# Substitutions in a nanobody designed against a Pseudomonas purine pyrophosphatase

The surface this nanobody covers has two neighboring parts: a helix rich in charged side chains, and a β-strand with backbone groups free to form hydrogen bonds. Both belong to the non-canonical purine NTP pyrophosphatase of the Pseudomonas syringae group. None of these nanobodies has been made or assayed, and all structures and binding effects are computed.

Target sequence: MMLGFVTSNARKFSDAAQTFEHEGVPIKQVSLDVPEIQASSADEICRAKARFAAKHFSGTFFIEDSSFHIPVLNGFPGVYARYVLETLGVEGMLALLKGVTSRTCFFRSCIIYHDASGEQHEFNFVREGLYVTTCAEQATAGWSDLWRIIGIADKRNHYSRLDAVTQKQLDQEWREDNTFTRLIAHIKDSRHA

Starting nanobody: QVQLQESGGGSVQAGGSLRLSCVASGSVSRIKDMDWYRQAPGKQRELVAGISSSGTTLYGDFVKGRFTISRDNAKNTVYLQMDSLKPEDTAVYYCAAYVQTTRDESKQYWGHGTQVTVSS

Predicted structure:
């Protein structure tokens, strides 16, 4: 029985499936109509979605949710990044930071894993080393327009403006350590218990 | 390391009420969500209600407004007020909690359960 990734987002599933396949832990997409959940943090939302999924799916599965934070804006937009993108857009977000010198930002991701015994496990991950650029670029990859305004802090440039060698090094680093690799490591450790 | 102890179970006639309590001890500052589950003989364990540390609640479909979950963070206690009880509510009721185990990880811990019996 394959591990289910409970998501209606085919792009998110496809991206995760590549990572899981390379590690020998194949996954399938499980589409559920999960209700809109309002909470203050990604982990609360992720846990609530996992409780809903457990009522409606009887296999092993996981849920992933993420949030985006700009410390100078006190963590805005947080879990509401999609809503802000749909209303203000990336240009509106840039306007909020006009004249601001401290432009650091980070992504937070949470996975809830429902194992074969019915126990749930939570994994949290933070992607740091990023900043909000002053201008939006064309989308390069990913499932969110946020990446049009994300720069790499120690390179002082947008990802799309980095040379190919630097991009490949960064891509490799991100593939080796993220929320999905944390879950995969847990699953592999459980096989040896 | 968290221990969960349920109480308040017992026998009641249909239409009656019970209030369950679950007291947490140990590393209580690491507790996030607290939940009630139930399991009747021959059935799978099912969510009754859950409440986050911020007070967000979730109920199983069968509850239909008859049960109310609440939480006293100062006492590290979660409650389940059960009104309009039916014989179908007869089950062992379990307390569960999400507890932070590392900076980046949490897992569910379970109590031993308390029996609720509703007679017609």
């Amino acid at each position: 029985m394959m591990l289910g990734f409970v998501t209606s987002n085919a792009r998110k599933f496809s991206d995760a499936a590549q990572t899981f396949e390379h590690e020998g832990v194949p996954i399938k997409q499980v589409s559920l109509d999960v209700p809109e959940i309002q909470a203050s943090s990604a982990d609360e939302i992720c846990r609530a979605k996992a409780r809903f999924a457990a009522k409606h799916f009887s296999g092993t599965f996981f849920i992933e949710d993420s949030s985006f934070h700009i410390p100078v804006l006190n963590g805005f937009p947080g879990v509401y990044a999609r809503y802000v993108l749909e209303t203000l857009g990336v240009e509106g977000m840039l306007a909020l930071l006009k004249g601001v010198t401290s432009r650091t930002c980070f992504f937070r991701s949470c996975i809830i894993y429902h194992d074969a015994s019915g126990e749930q496990h939570e994994f949290n991950f933070v992607r740091e080393g990023l900043y909000v650029t002053t201008c939006a670029e064309q989308a390069t990859a990913g499932w969110s327009d946020l990446w049009r305004i994300i720069g790499i802090a120690d390179k002082r440039n947008h990802y799309s403006r980095l040379d190919a060698v630097t991009q490949k090094q960064l891509d490799q680093e991100w593939r080796e350590d993220n929320t999905f690799t944390r879950l995969i490591a847990h699953i592999k450790d459980s096989r040896h218990a | 390391q968290v221990q969960l102890q349920e109480s308040g179970g017992g026998s009641v006639q249909a239409g009656g009420s019970l209030r369950l309590s679950c007291v947490a001890s140990g590393s209580v500052s690491r507790i996030k969500d607290m939940d009630w589950y139930r399991q009747a003989p021959g059935k799978q364990r099912e969510l009754v209600a859950g409440i986050s540390s911020s007070g967000t609640t979730l109920y199983g479909d069968f509850v239909k407004g008859r049960f109310t979950i609440s939480r006293d963070n100062a006492k590290n206690t979660v409650y389940l007020q059960m009104d309009s009880l039916k014989p179908e509510d007869t089950a062992v009721y379990y307390c569960a909690a999400y507890v932070q185990t590392t900076r980046d990880e949490s897992k569910q811990y379970w109590g031993h359960g308390t029996q609720v019996t509703v007679s017609s």

Residues are numbered sequentially along each chain, without an antibody numbering scheme. In the starting design, CDR1, CDR2 and part of the framework face the target helix around E44, R47 and R51, while CDR3 runs beside the target strand from Q120 to N124. Each variant is compared with the reference, the best design up to that point.

1. Substituting Y to F at position 59, in CDR2, leaves predicted binding essentially unchanged. Neither ring has a steady contact with the target, so removing the hydroxyl appears to cost the interface nothing. The starting design remains the reference.

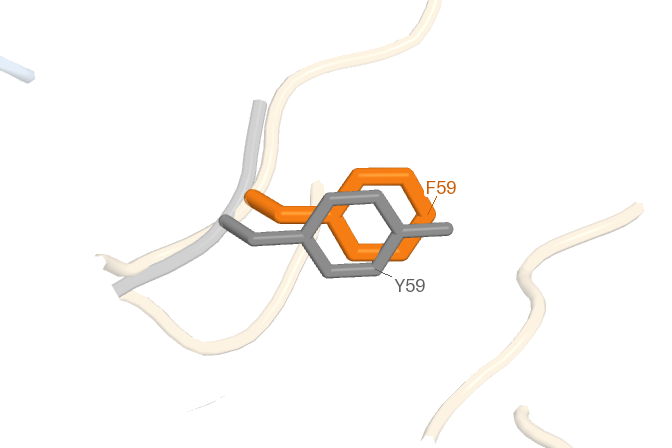
Y to F at position 59, with the old side chain gray and the new one orange; target residues, blue in close-ups, are too distant to appear here. Throughout, dashed lines are the polar contacts of just the one model drawn; the text follows the consensus of the predictions, so the two can differ.

2. The substitution S to K at position 54, also in CDR2, has a neutral predicted effect. Serine hydrogen-bonds to target E44, whereas the longer lysine bonds to target S40 and forms no salt bridge. One polar contact seems simply to replace another, and S54 stays.

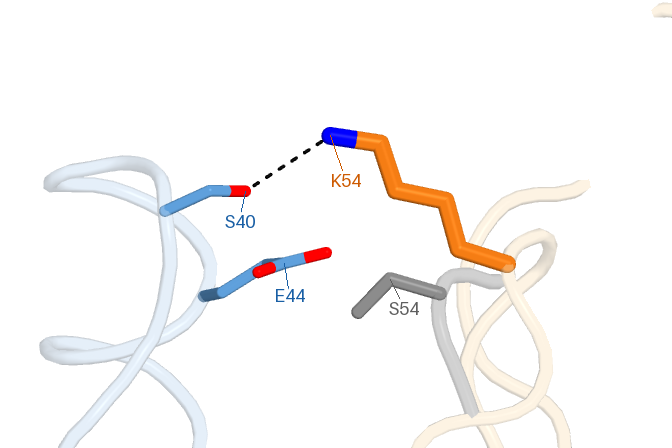
S to K at position 54, with target S40 and E44.

3. With two CDR3 substitutions, Y to W at position 98 and E to Y at position 105, computed binding goes up. Y98 lies against target R47 and Q120 and hydrogen-bonds to the latter. Tryptophan gives up that bond, but its larger ring system also covers target I112, H121 and E122. At position 105, glutamate touches only target F123, while tyrosine rests against H121, F123 and H186 and hydrogen-bonds to H121. The broader aromatic packing probably outweighs the losses elsewhere: the packing of binder D33 against target R51, and a backbone bond between binder Q108 and target Q120. This variant alone cannot divide the credit, and both substitutions enter the reference.

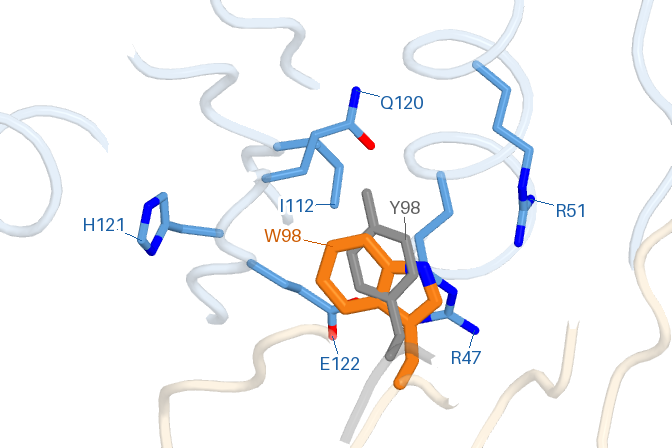
Y to W at position 98, among target R47, R51, I112, Q120, H121 and E122.

4. Combining S to H at position 54 with Y to E at position 105 gives a poorer predicted binder. Histidine hydrogen-bonds to target E44, which serine only grazes in the current reference. The restored glutamate still meets target F123 but lacks the tyrosine's contacts with H121 and H186. That loss is the likelier cause, although the histidine's effect is not isolated. Neither substitution is kept.

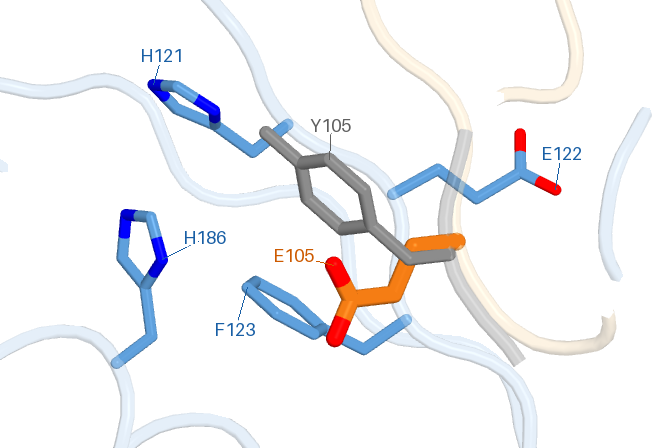
Y to E at position 105, with target H121, E122, F123 and H186.

5. On substituting S to R at position 106, in CDR3, computed binding goes down sharply. Both residues lie against target E122 and pair with its backbone. Arginine adds salt bridges to target D43 and E122, but brings its positive charge near target R47. Meanwhile, binder K32 loses its bridge to D43 and its packing against R47. The arginine seems to compete for an acidic site that K32 already serves, so new salt bridges need not be a net gain. S106 is retained.

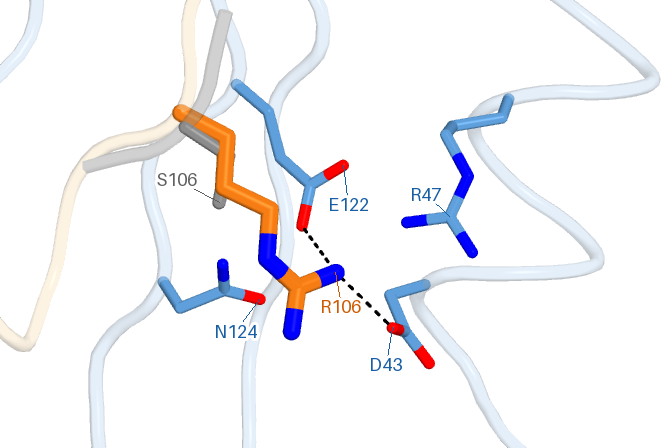
S to R at position 106, with target D43, R47, E122 and N124.

6. The variant with Y to H at position 105 is expected to be a much weaker binder. Histidine preserves the hydrogen bond to target H121 and the packing against H121 and F123, but does not reach H186. A smaller, more polar ring probably covers this aromatic patch less well, though the modest change in contacts does not fully explain so large a drop. Tyrosine stays.

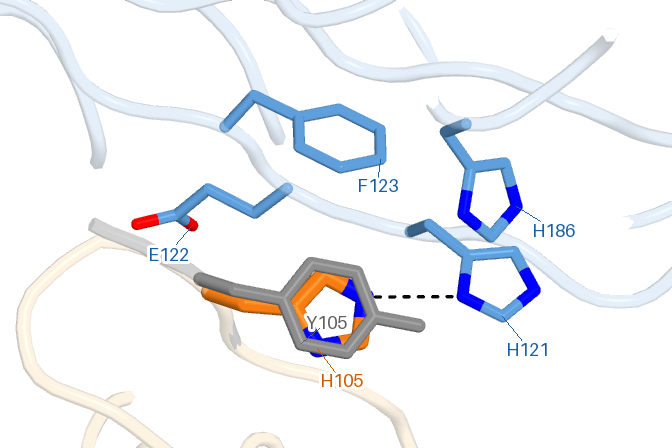
Y to H at position 105, beside target H121, E122, F123 and H186.

7. For K to H at position 32, in CDR1, the predicted effect is negative. Lysine forms salt bridges with target D43 and E122, despite lying close to the positive R47. Histidine, shorter and mostly uncharged, keeps only the packing against R47. Elsewhere, binder K107 gains a salt bridge to target E119, binder Q108 regains its backbone bond to target Q120, and binder D61 loses a bridge to target K55. The gains apparently fail to make up for the lost charge pairs, and the reference keeps K32.

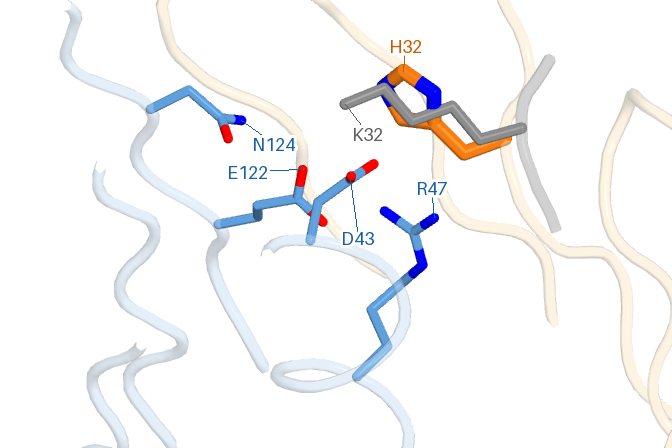
K to H at position 32, with target D43, R47, E122 and N124.

8. When K to Y at position 32 accompanies W to F at position 98, predicted binding is reduced. Tyrosine, like histidine, touches target R47 without bridging to D43 or E122. Phenylalanine retains most of the tryptophan's contacts but misses target H121. Binder Q108 again engages target Q120, and binder D61 again parts from target K55. The result fits a preference for positive charge at position 32, but the smaller ring at 98 may also contribute. Both substitutions are discarded.

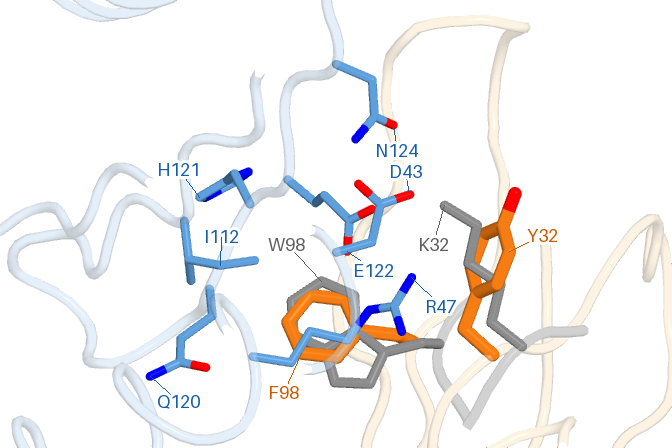
W to F at position 98 and K to Y at position 32, with target residues including D43, R47, I112, H121 and E122.

9. Substituting Q to R at position 108, in CDR3, produces a better predicted binder. Glutamine only brushes target Q120. Arginine lies against it and donates a hydrogen bond to the backbone of target G118. No salt bridge appears, so the benefit plausibly comes from reach and hydrogen bonding, which secure this end of the loop. R108 is carried forward.

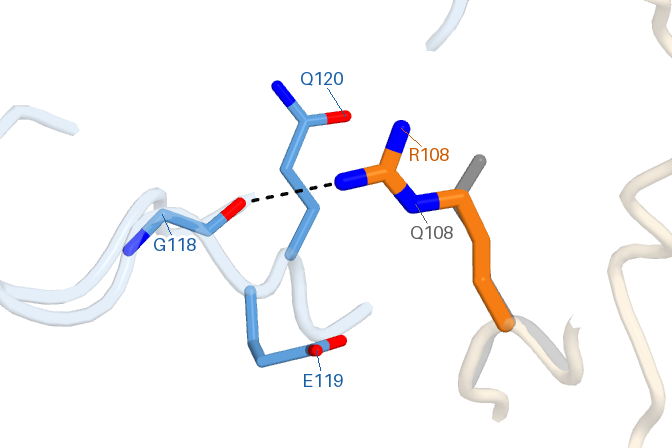
Q to R at position 108, with target G118, E119 and Q120.

10. With D to Y at position 104, in CDR3, computed binding goes down. The backbone hydrogen bond to target N124 survives, but a salt bridge to target R182 gives way to ring packing against that arginine. Either the lost charge or the added bulk could be responsible, since this substitution changes both. D104 remains.

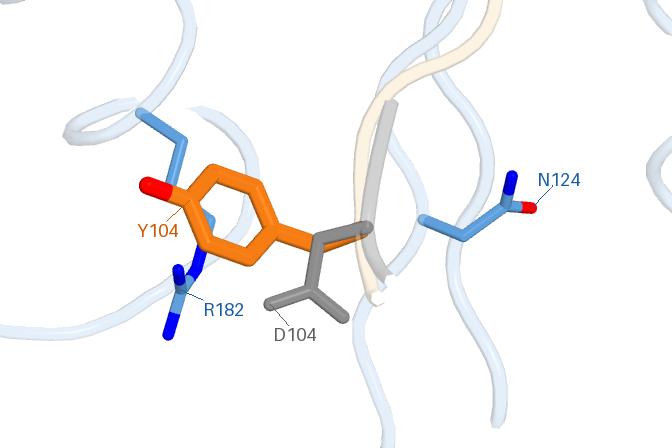
D to Y at position 104, with target N124 and R182.

11. The substitution D to Y at position 35, in CDR1, has a strongly negative predicted effect. The aspartate's salt bridge with target R51 becomes a hydrogen bond from tyrosine. Binder D33 also loses its bridge to R51, and binder K32 and D33 both cease to pack against target R47. A large neutral ring thus seems to disturb the whole charged cluster, and new hydrogen bonds between binder R108 and target Q120 do not compensate. The reference keeps D35.

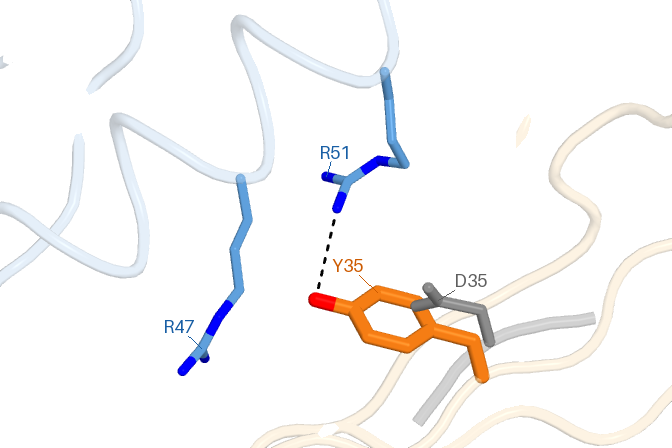
D to Y at position 35, with target R47 and R51.

12. After S to L at position 52, in CDR2, predicted binding is improved. Both side chains rest against target E44, but leucine offers more nonpolar surface to the glutamate's methylene groups. Nearby, binder S53 gains a hydrogen bond to E44, and binder D33 recovers its packing against target R51, although it now sits near the like charge of E44. A closer fit along the helix is a reasonable explanation. L52 joins the reference.

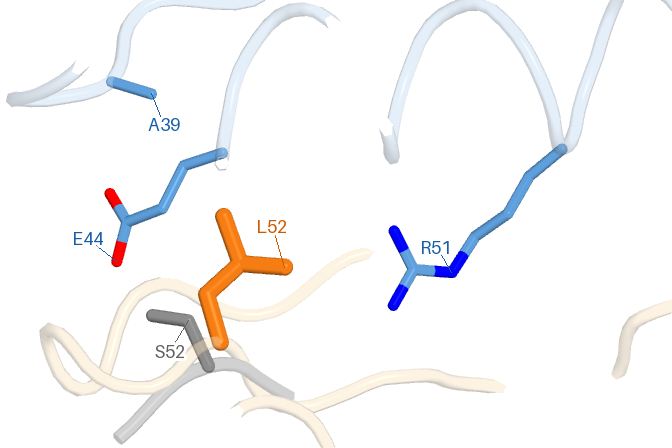
S to L at position 52, with target A39, E44 and R51.

13. The variant carrying D to Y at position 33, in CDR1, is a far poorer predicted binder. Aspartate forms salt bridges with both target R47 and R51. Tyrosine still touches R47 and hydrogen-bonds to target D43 and E122, but balances neither arginine's charge. Binder K32 also loses its packing against R47, and binder S53 its bond to target E44. Binder D35 picks up a bridge to R47 and binder Y105 gains packing against target H186, yet these seem poor replacements for a carboxylate that serves both arginines. D33 is retained.

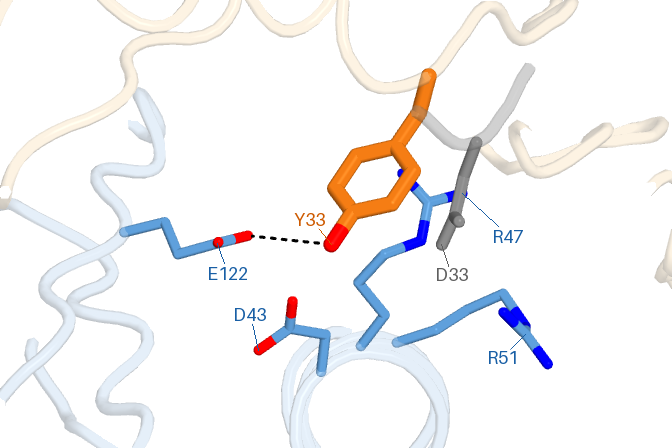
D to Y at position 33, with target D43, R47, R51 and E122.

14. With W to H at position 98 and D to L at position 104, predicted binding is greatly reduced. Histidine touches only target R47, giving up the tryptophan's contacts with I112, Q120, H121 and E122. Leucine keeps the backbone bond to target N124 and packs against that residue, but cannot form the salt bridge to R182. Binder L58 also loses contact with target R51. The shrunken aromatic surface is a likely contributor, though the two effects are not separated. Neither substitution is adopted.

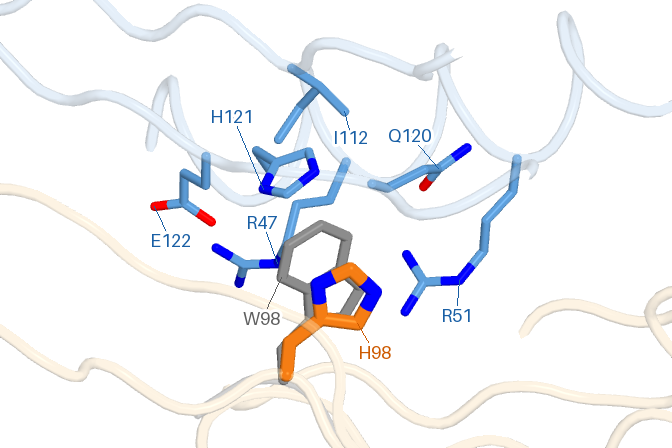
W to H at position 98, among target R47, R51, I112, Q120, H121 and E122.

15. Pairing Y to V at position 59 with D to N at position 104 leaves computed binding about the same. Tyrosine has only a marginal contact with target F52, and valine has no steady partner. Asparagine loses the salt bridge to target R182, but keeps the backbone bond to target N124 and packs against it. Unless the substitutions offset each other, the bridge is dispensable, which suggests that bulk or shape is the greater problem for tyrosine in variant 10. The reference stands.

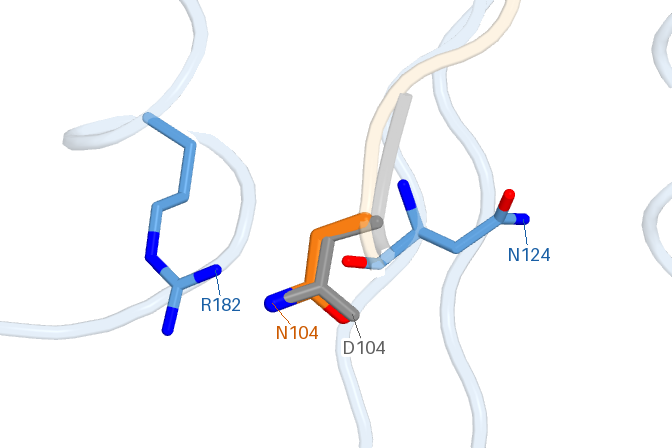
D to N at position 104, with target N124 and R182.

The best design overall is variant 12, which is expected to be a much stronger binder than the starting nanobody and has a confidently predicted interface. It carries S to L at position 52, Y to W at position 98, E to Y at position 105 and Q to R at position 108.

Final nanobody: QVQLQESGGGSVQAGGSLRLSCVASGSVSRIKDMDWYRQAPGKQRELVAGILSSGTTLYGDFVKGRFTISRDNAKNTVYLQMDSLKPEDTAVYYCAAWVQTTRDYSKRYWGHGTQVTVSS

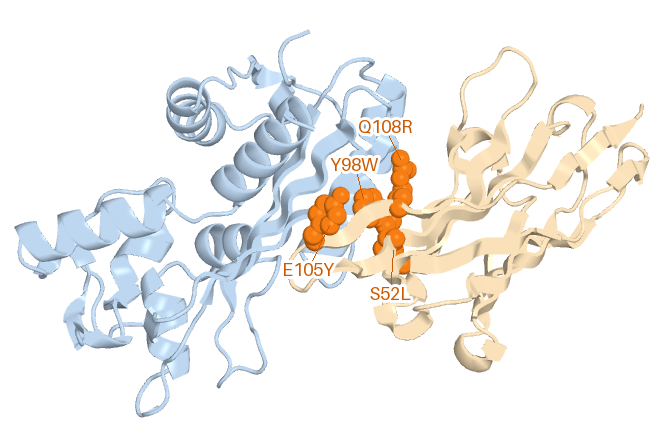
The whole final complex, with the target pale blue, the binder pale orange and the side chains that differ from the start shown as orange spheres.

Along the target helix, the predictions favor matched charges: binder D33 and D35 opposite the target's R47 and R51 pair, and binder K32 reaching target D43 and E122. Leucine is preferred to serine at binder position 52, against target E44. Binder positions 54 and 59 appear more tolerant.

Along the target strand, the predictions favor large aromatic side chains around a CDR3 backbone that pairs with target E122 and N124. Binder W98 spans helix and strand, and binder Y105 covers target H121 and F123. Binder position 108 suits a long hydrogen-bond donor such as arginine, position 104 a compact polar residue such as aspartate or asparagine, and position 106 its small serine.

The changes to avoid, according to these predictions, are rings in place of the charged CDR1 residues, histidine at 105, tyrosine at 104, an arginine at 106 that competes with K32, and probably smaller rings at 98.